# Tuning a nanobody against a bacterial OmpR/PhoB-type domain

The most distinctive residue on this stretch of the target is a helical tryptophan, a broad aromatic ring with leucines, prolines and charged side chains for company. The target is a bacterial OmpR/PhoB-type domain-containing protein, and the sequence here may be just one domain of it. The binder is a 123-residue nanobody. Nothing here comes from experiment: both structures and binding effects are computed.

Target sequence: MNGREVKLTRKEFDLLADLLRNRGRVQRRERLLQRVWGYEYPGETRTVDVHVRRLRKKLGPPADDWIETVVGVGYRVRAGD

Starting nanobody: QVQLVESGGGLVQAGGSLRLSCAASGATSSILIMTWFRQAPGKEREFVAAVLWDAGLTTYLPSVKGRFTISRDNAKNTVYLQMSSLKPEDTAVYYCGGLRLTFSTSPELYDYWGQGTQVTVSS

A model of the two together, with the target as the first chain:
Amino acid sequence: MNGREVKLTRKEFDLLADLLRNRGRVQRRERLLQRVWGYEYPGETRTVDVHVRRLRKKLGPPADDWIETVVGVGYRVRAGD
Amino acid sequence: QVQLVESGGGLVQAGGSLRLSCAASGATSSILIMTWFRQAPGKEREFVAAVLWDAGLTTYLPSVKGRFTISRDNAKNTVYLQMSSLKPEDTAVYYCGGLRLTFSTSPELYDYWGQGTQVTVSS
Repeated sequence: MNGREVKLTRKEFDLLADLLRNRGRVQRRERLLQRVWGYEYPGETRTVDVHVRRLRKKLGPPADDWIETVVGVGYRVRAGD
Repeated sequence: QVQLVESGGGLVQAGGSLRLSCAASGATSSILIMTWFRQAPGKEREFVAAVLWDAGLTTYLPSVKGRFTISRDNAKNTVYLQMSSLKPEDTAVYYCGGLRLTFSTSPELYDYWGQGTQVTVSS
């Protein structure tokens, strides 16, 4: 019987935690970049997109349903039903 | 360490209902996601339903959506799977599993599994 293993990098973990902390509310990619990577991080907001893709892959079906892309804006973890 | 114990399985007629329980004990505060899987003989283990422990957010295998409901009781550290409108194809051993997250570039994260509970749906 194989258990499920999920290993997250520091930034993947921090991004997930930020989305969960703000669940129900759309988080703009720029704000996610600032909060998770820092105000002086020189990278582009595409960094957020790459990490969300990695989270979805690593967490599997729950993440595909729970982490929503808001086109042109950013991401949201659903508030729940 | 976390231990998971499933219960509530049994034999039921098609169209019937069962409620499975998954009791968690030990260091349960580190569990983020509780998941039900099932495995029929000769088949791979299949995702059935999951609930986010902190937020009550749920998701389901499409074939059980509308028939199964996952829920939790945080006071008892227990997750439930309410199964309704059961079909013979739902026959399987049902397992609960916990997902824990670690910050690490190394060692394996253990997902804890219970022993499983048999659900048989007769036509």

Numbering runs sequentially along each chain, with no antibody scheme. Each trial is compared with the current lead, meaning the best design up to that point. At the outset that is the starting nanobody, which has no reliable predicted placement on the target.

## Trial 1: Position 52

The change is methionine in place of Leu52 in the nanobody's CDR2, where the leucine has no dependable contacts. This variant is predicted to be a weaker binder than the current lead. Methionine is similarly greasy but more flexible. The placement stays uncertain, so no contact explains the drop.

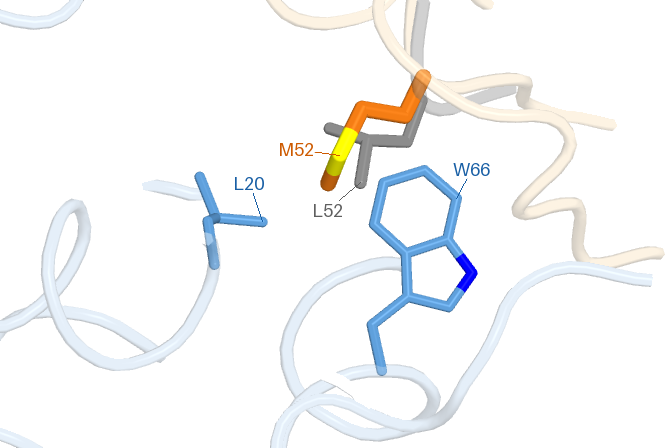
Methionine in place of Leu52 near target Leu20 and Trp66, with the old side chain gray, the new one orange and target residues blue. Only one of the repeated predictions is pictured each time, with dashes for its possible hydrogen bonds; the text goes by what most predictions agree on, which may be fewer bonds.

## Trial 2: Position 106

In CDR3, tyrosine goes in place of Ser106, which has no established partner. The change is predicted to reduce affinity. A large ring offers more surface to bury, but the nanobody still finds no convincing position in which to use it.

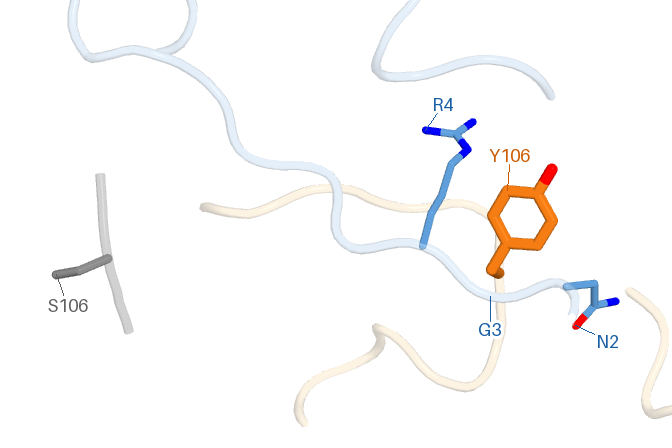
Tyrosine in place of Ser106 with target Asn2, Gly3 and Arg4, the old binder overlaid on the new pose.

## Trial 3: Position 51

Isoleucine in place of Val51 adds one carbon to a CDR2 residue with no known target contact. The computed result is a loss in affinity. The complex remains unresolved, and so does the cause.

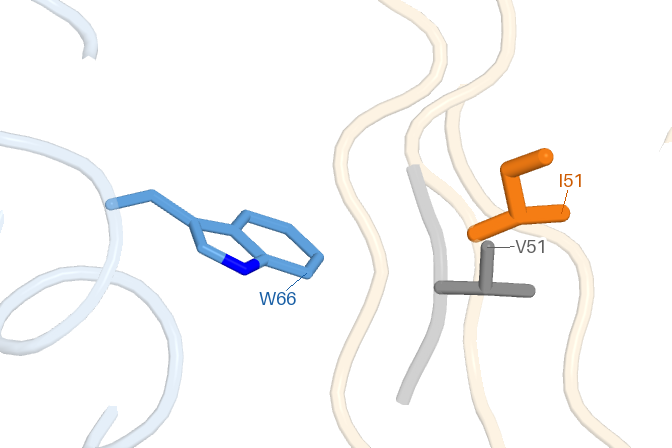
Isoleucine in place of Val51, shown with target Trp66.

## Trial 4: Position 57

Next is tyrosine in place of Leu57, another CDR2 residue whose partners are undefined. In this binder, the change reduces predicted binding. Tyrosine brings a flat ring and a hydroxyl, but neither can be assigned a trustworthy interaction.

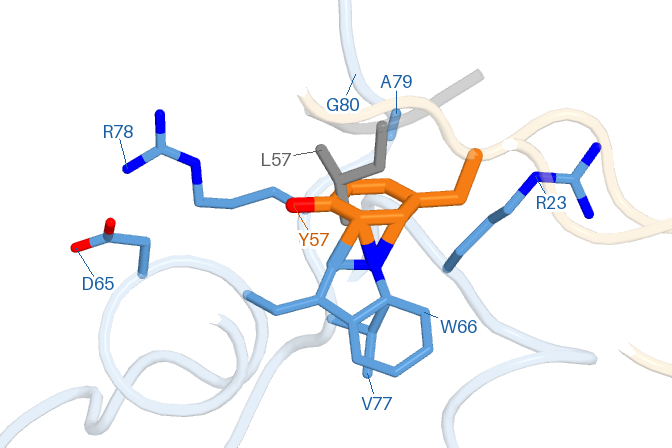
Tyrosine in place of Leu57, with target Arg23, Asp65, Trp66 and Val77 through Gly80.

## Trial 5: Position 54

Glutamate in place of Asp54 keeps the negative charge in CDR2 and lengthens its reach. The aspartate has no firm contacts to give up. The modeling suggests that the change loosens binding, and the nanobody's orientation is still too doubtful to say why.

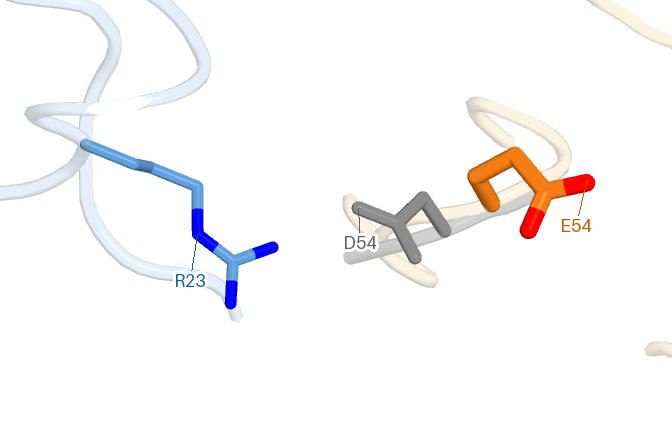
Glutamate in place of Asp54, shown with target Arg23.

## Trial 6: Position 32

In CDR1, serine goes in place of Leu32, whose role at the interface is unknown. The variant is predicted to be a worse binder than the current lead. It gives up hydrophobic surface, though without a settled complex I can't tell whether that is the reason.

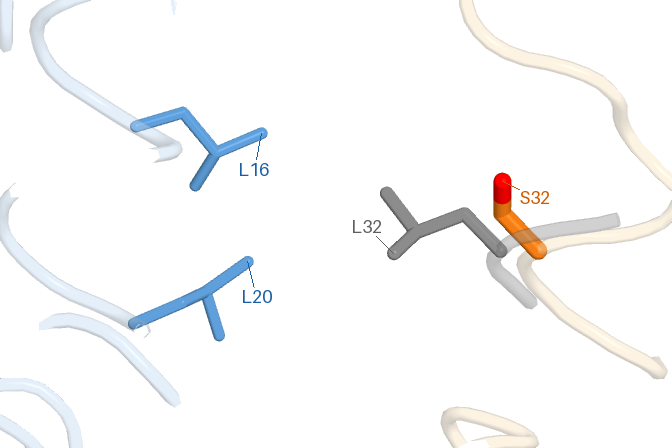
Serine in place of Leu32, with target Leu16 and Leu20.

## Trial 7: Positions 58 and 59

Two CDR2 changes come together: arginine in place of Thr58 and phenylalanine in place of Thr59. Neither threonine has a dependable partner. The double variant is expected to bind more weakly than the current lead. Its placement is also uncertain, and the effects of the new charge and the new ring cannot be separated.

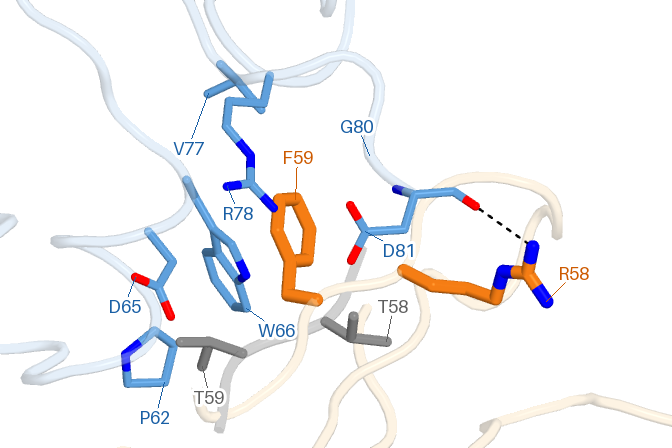
Arginine in place of Thr58 and phenylalanine in place of Thr59, with target residues including Pro62, Asp65, Trp66 and Arg78.

## Trial 8: Position 55

Aspartate in place of Ala55 puts a charge on a small CDR2 residue with no established contacts. This is predicted to lower affinity. No credible binding arrangement emerges to account for it.

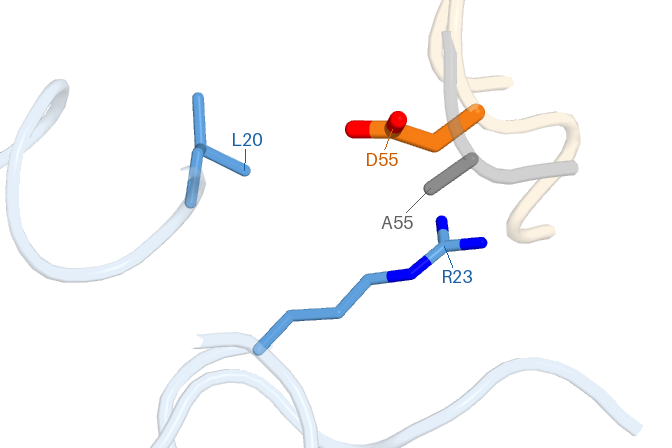
Aspartate in place of Ala55, with target Leu20 and Arg23.

## Trial 9: Position 52

Here it is tyrosine in place of Leu52 in CDR2, a leucine still without defined partners. The calculation gives a loss in affinity. As with methionine, the complex stays ambiguous, so there is no basis for blaming a particular clash.

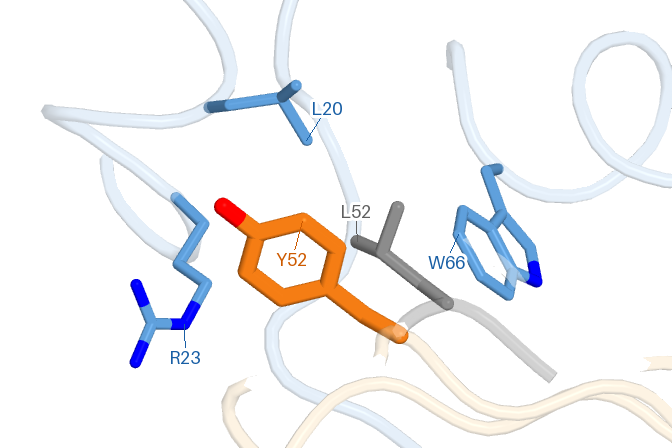
Tyrosine in place of Leu52, with target Leu20, Arg23 and Trp66.

## Trial 10: Positions 50 and 52

This trial combines isoleucine in place of Ala50 with tryptophan in place of Leu52, enlarging CDR2 residues that have no reliable contacts. Together they reduce predicted binding, and the placement remains doubtful. Neither can be singled out. None of the changes so far is kept, so the starting nanobody is still the current lead.

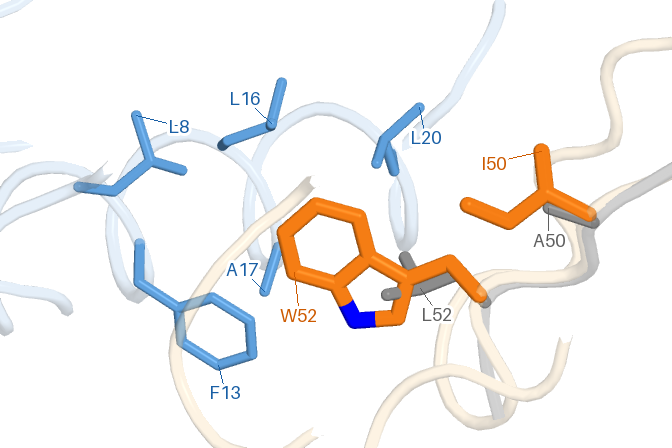
Isoleucine in place of Ala50 and tryptophan in place of Leu52, with target Leu8, Phe13, Leu16, Ala17 and Leu20, the old binder overlaid on the new pose.

## Trial 11: Positions 110 and 111

At the end of CDR3, arginine goes in place of Tyr110 and histidine in place of Asp111. Neither old residue has an assignable contact. The modeled complex suggests that the pair tightens binding greatly, and both changes enter the current lead.

The nanobody now has a well-defined position. Its Arg110 lies against target Glu5, forms a salt bridge with it, and hydrogen-bonds to the backbone of target Gly3. Its His111 rests against target Arg4 and makes backbone-to-backbone hydrogen bonds with target Gly3 and Arg4.

My reading is that CDR3 lines up along the target's N-terminal strand, helped by better charge matching. Arginine suits the glutamate, and losing the aspartate removes a negative charge from the same neighborhood. The credit belongs to the pair, since neither change is tested alone.

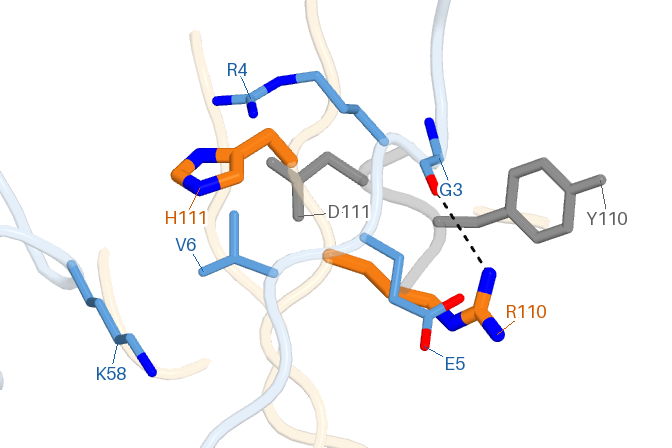
Arginine in place of Tyr110 and histidine in place of Asp111, with target Gly3, Arg4, Glu5, Val6 and Lys58.

## Trial 12: Position 50

The change is valine in place of Ala50 in CDR2. In the current lead, this alanine sits against target Pro62 and Trp66. The variant is predicted to be a far worse binder and is dropped.

The well-defined placement disappears altogether. The likely explanation is lack of room: where a methyl fits against two rings, a branched side chain may force the surfaces apart. The isoleucine in trial 10 is consistent with that, though it is much weaker evidence.

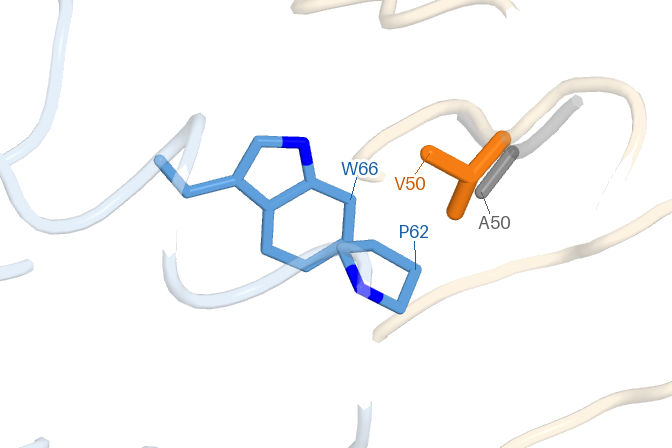
Valine in place of Ala50, with target Pro62 and Trp66.

## Trial 13: Position 105

Isoleucine goes in place of Thr105, a CDR3 residue that makes no lasting contact with the target. The variant is predicted to bind about as well as the current lead and is not kept.

The isoleucine does not engage the target either, which probably explains why the extra hydrophobicity buys nothing. Elsewhere, the backbone of nanobody Thr58 picks up a hydrogen bond to target Asp81, without a clear overall benefit.

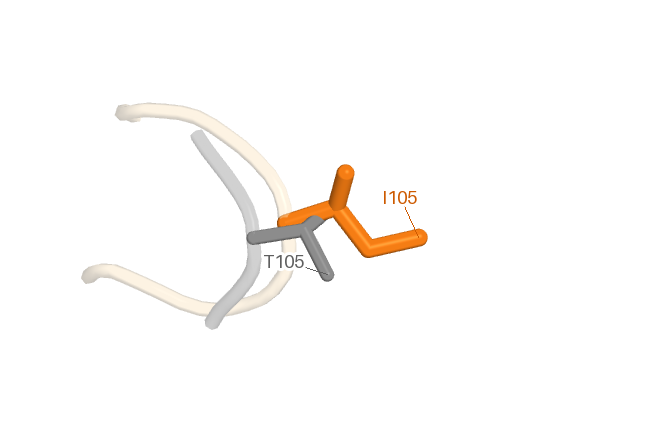
Isoleucine in place of Thr105, with no target residue near enough to draw.

## Trial 14: Positions 55, 103 and 108

This trial has valine in place of Ala55 in CDR2, plus isoleucine in place of Phe103 and threonine in place of Glu108 in CDR3. Beforehand, the alanine touches target Arg23, the phenylalanine touches target Phe13, and the glutamate lies against the like-charged target Glu5. The combination is predicted to enhance affinity, and all three changes are carried forward.

Each new residue keeps the same partner. Nanobody Val55 meets Arg23, Ile103 supplies an aliphatic surface for Phe13, and Thr108 touches Glu5 without the repulsion. Relief of that charge conflict is the most obvious explanation, but better packing at either of the other positions could contribute.

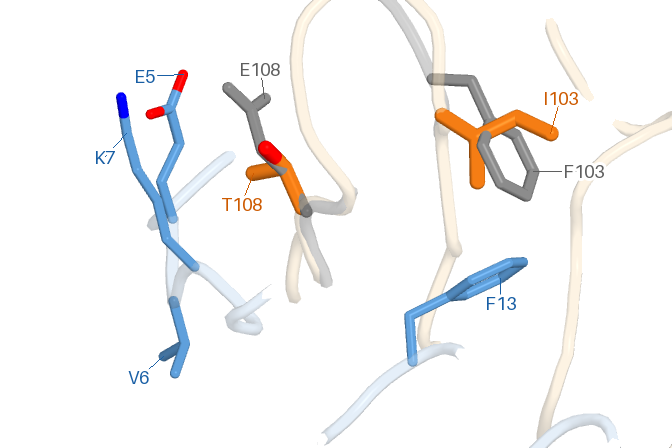
Threonine in place of Glu108 and isoleucine in place of Phe103, with target Glu5, Val6, Lys7 and Phe13.

## Trial 15: Positions 55 and 107

The changes are aspartate in place of Val55 in CDR2 and methionine in place of Pro107 in CDR3. The valine leans on target Arg23. The proline nestles against target Leu8, Arg10 and Phe13, and its backbone hydrogen-bonds to that of Leu8. The computed outcome is a large loss in affinity, so the current lead stands.

Nanobody Asp55 does form a salt bridge with target Arg23. Met107 keeps the backbone bond and the Phe13 contact, but no longer fits against Leu8 or Arg10. Elsewhere, nanobody Phe37 reaches target Pro61, while the backbone of nanobody Thr58 loses hydrogen bonds to target Trp66 and Arg78.

Proline's rigid ring may be holding CDR3 in shape. The aspartate may also cost more in lost hydration than its salt bridge repays, which would fit trial 8. Either or both could be responsible.

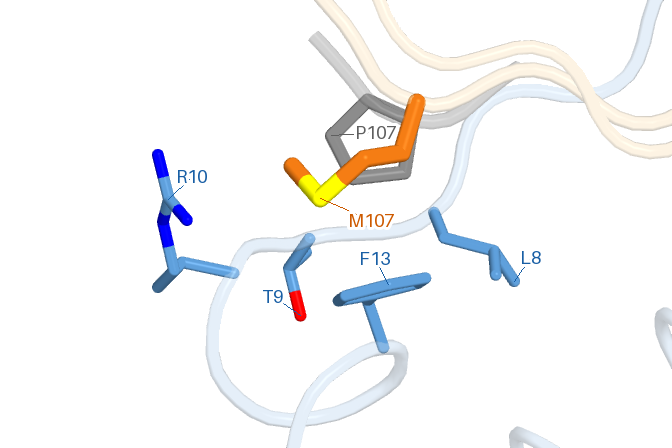
Methionine in place of Pro107, with target Leu8, Thr9, Arg10 and Phe13.

## Trial 16: Position 59

The change is tyrosine in place of Thr59 in CDR2. The threonine touches target Pro62, Asp65 and Trp66 and hydrogen-bonds to Asp65. In this binder, the change strongly boosts predicted binding, and it is kept.

Tyr59 stays against target Trp66, trades Pro62 and Asp65 for Arg78 and Gly80, and hydrogen-bonds to the backbone of Arg78. Its neighbors adjust as well. Nanobody Thr58 and Tyr60 gain backbone hydrogen bonds to target Asp81, and Phe37 meets target Pro61. Meanwhile, nanobody Phe47 lets go of Pro61, and Ala50 and Leu57 leave Trp66.

The longer side chain plausibly links the target's tryptophan to its C-terminal tail. Phenylalanine here brings no predicted gain in trial 7, but it lacks the hydroxyl, comes with Arg58 and precedes the CDR3 changes, so that comparison cannot isolate the hydroxyl's value.

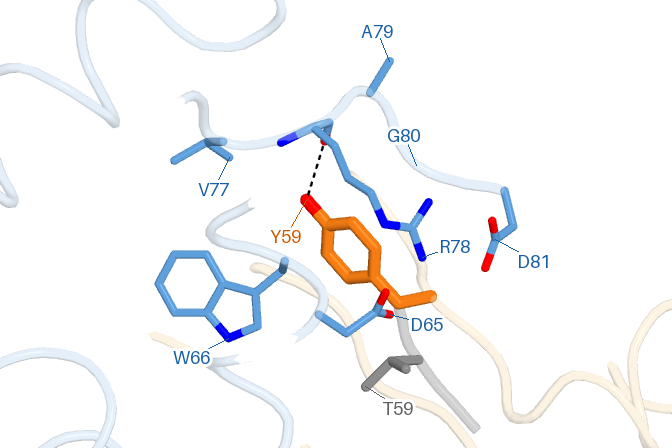
Tyrosine in place of Thr59, with target Asp65, Trp66 and Val77 through Asp81.

## What this target wants from a binder

The best design overall comes from trial 16 and carries Val55, Tyr59, Ile103, Thr108, Arg110 and His111. It is predicted to bind far better than the starting nanobody, with a confidently modeled interface.

Final nanobody: QVQLVESGGGLVQAGGSLRLSCAASGATSSILIMTWFRQAPGKEREFVAAVLWDVGLTYYLPSVKGRFTISRDNAKNTVYLQMSSLKPEDTAVYYCGGLRLTISTSPTLRHYWGQGTQVTVSS

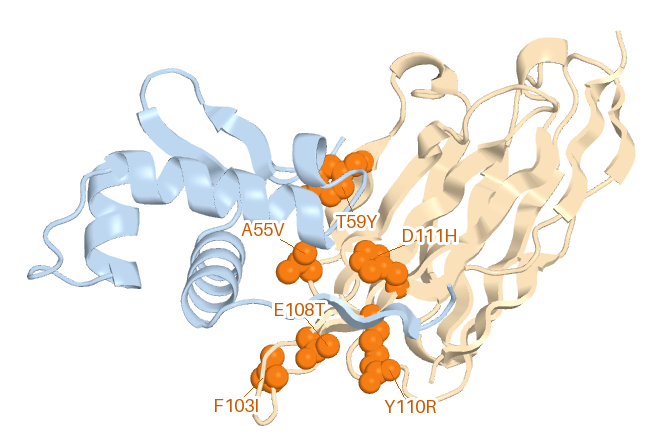
The whole final complex, with the target pale blue, the binder pale orange and the side chains that differ from the start as orange spheres.

Along the target's N-terminal segment, the predictions favor backbone pairing with matched charges. Nanobody Pro107, Leu109 and His111 hydrogen-bond to the target backbone between Gly3 and Leu8, and Trp113 continues the run to target Asn2. Around target Glu5, the favored arrangement is a positive side chain at nanobody position 110 and no acid at 108 or 111.

Beside that strand, the modeled interface is hydrophobic. Nanobody Leu101, Ile103 and Pro107 cover target Phe13, while Leu99 and Leu109 meet target Leu59.

Around target Trp66, the predictions favor tyrosine at nanobody position 59, alongside the original Ile33 and Leu52. Framework residues help too: nanobody Phe37 and Phe47 meet target Pro61 and Pro62, and Lys65 forms a salt bridge with target Asp81. That aspartate ends the modeled chain, so its contacts could differ in a longer protein.

The predictions argue against enlarging nanobody Ala50 and, more tentatively, against an acid at 55 or the loss of Pro107. They show no benefit from extra hydrophobicity at 105, which stays clear of the target. They favor a close fit without charge conflicts, and a new salt bridge is no guarantee of a predicted gain.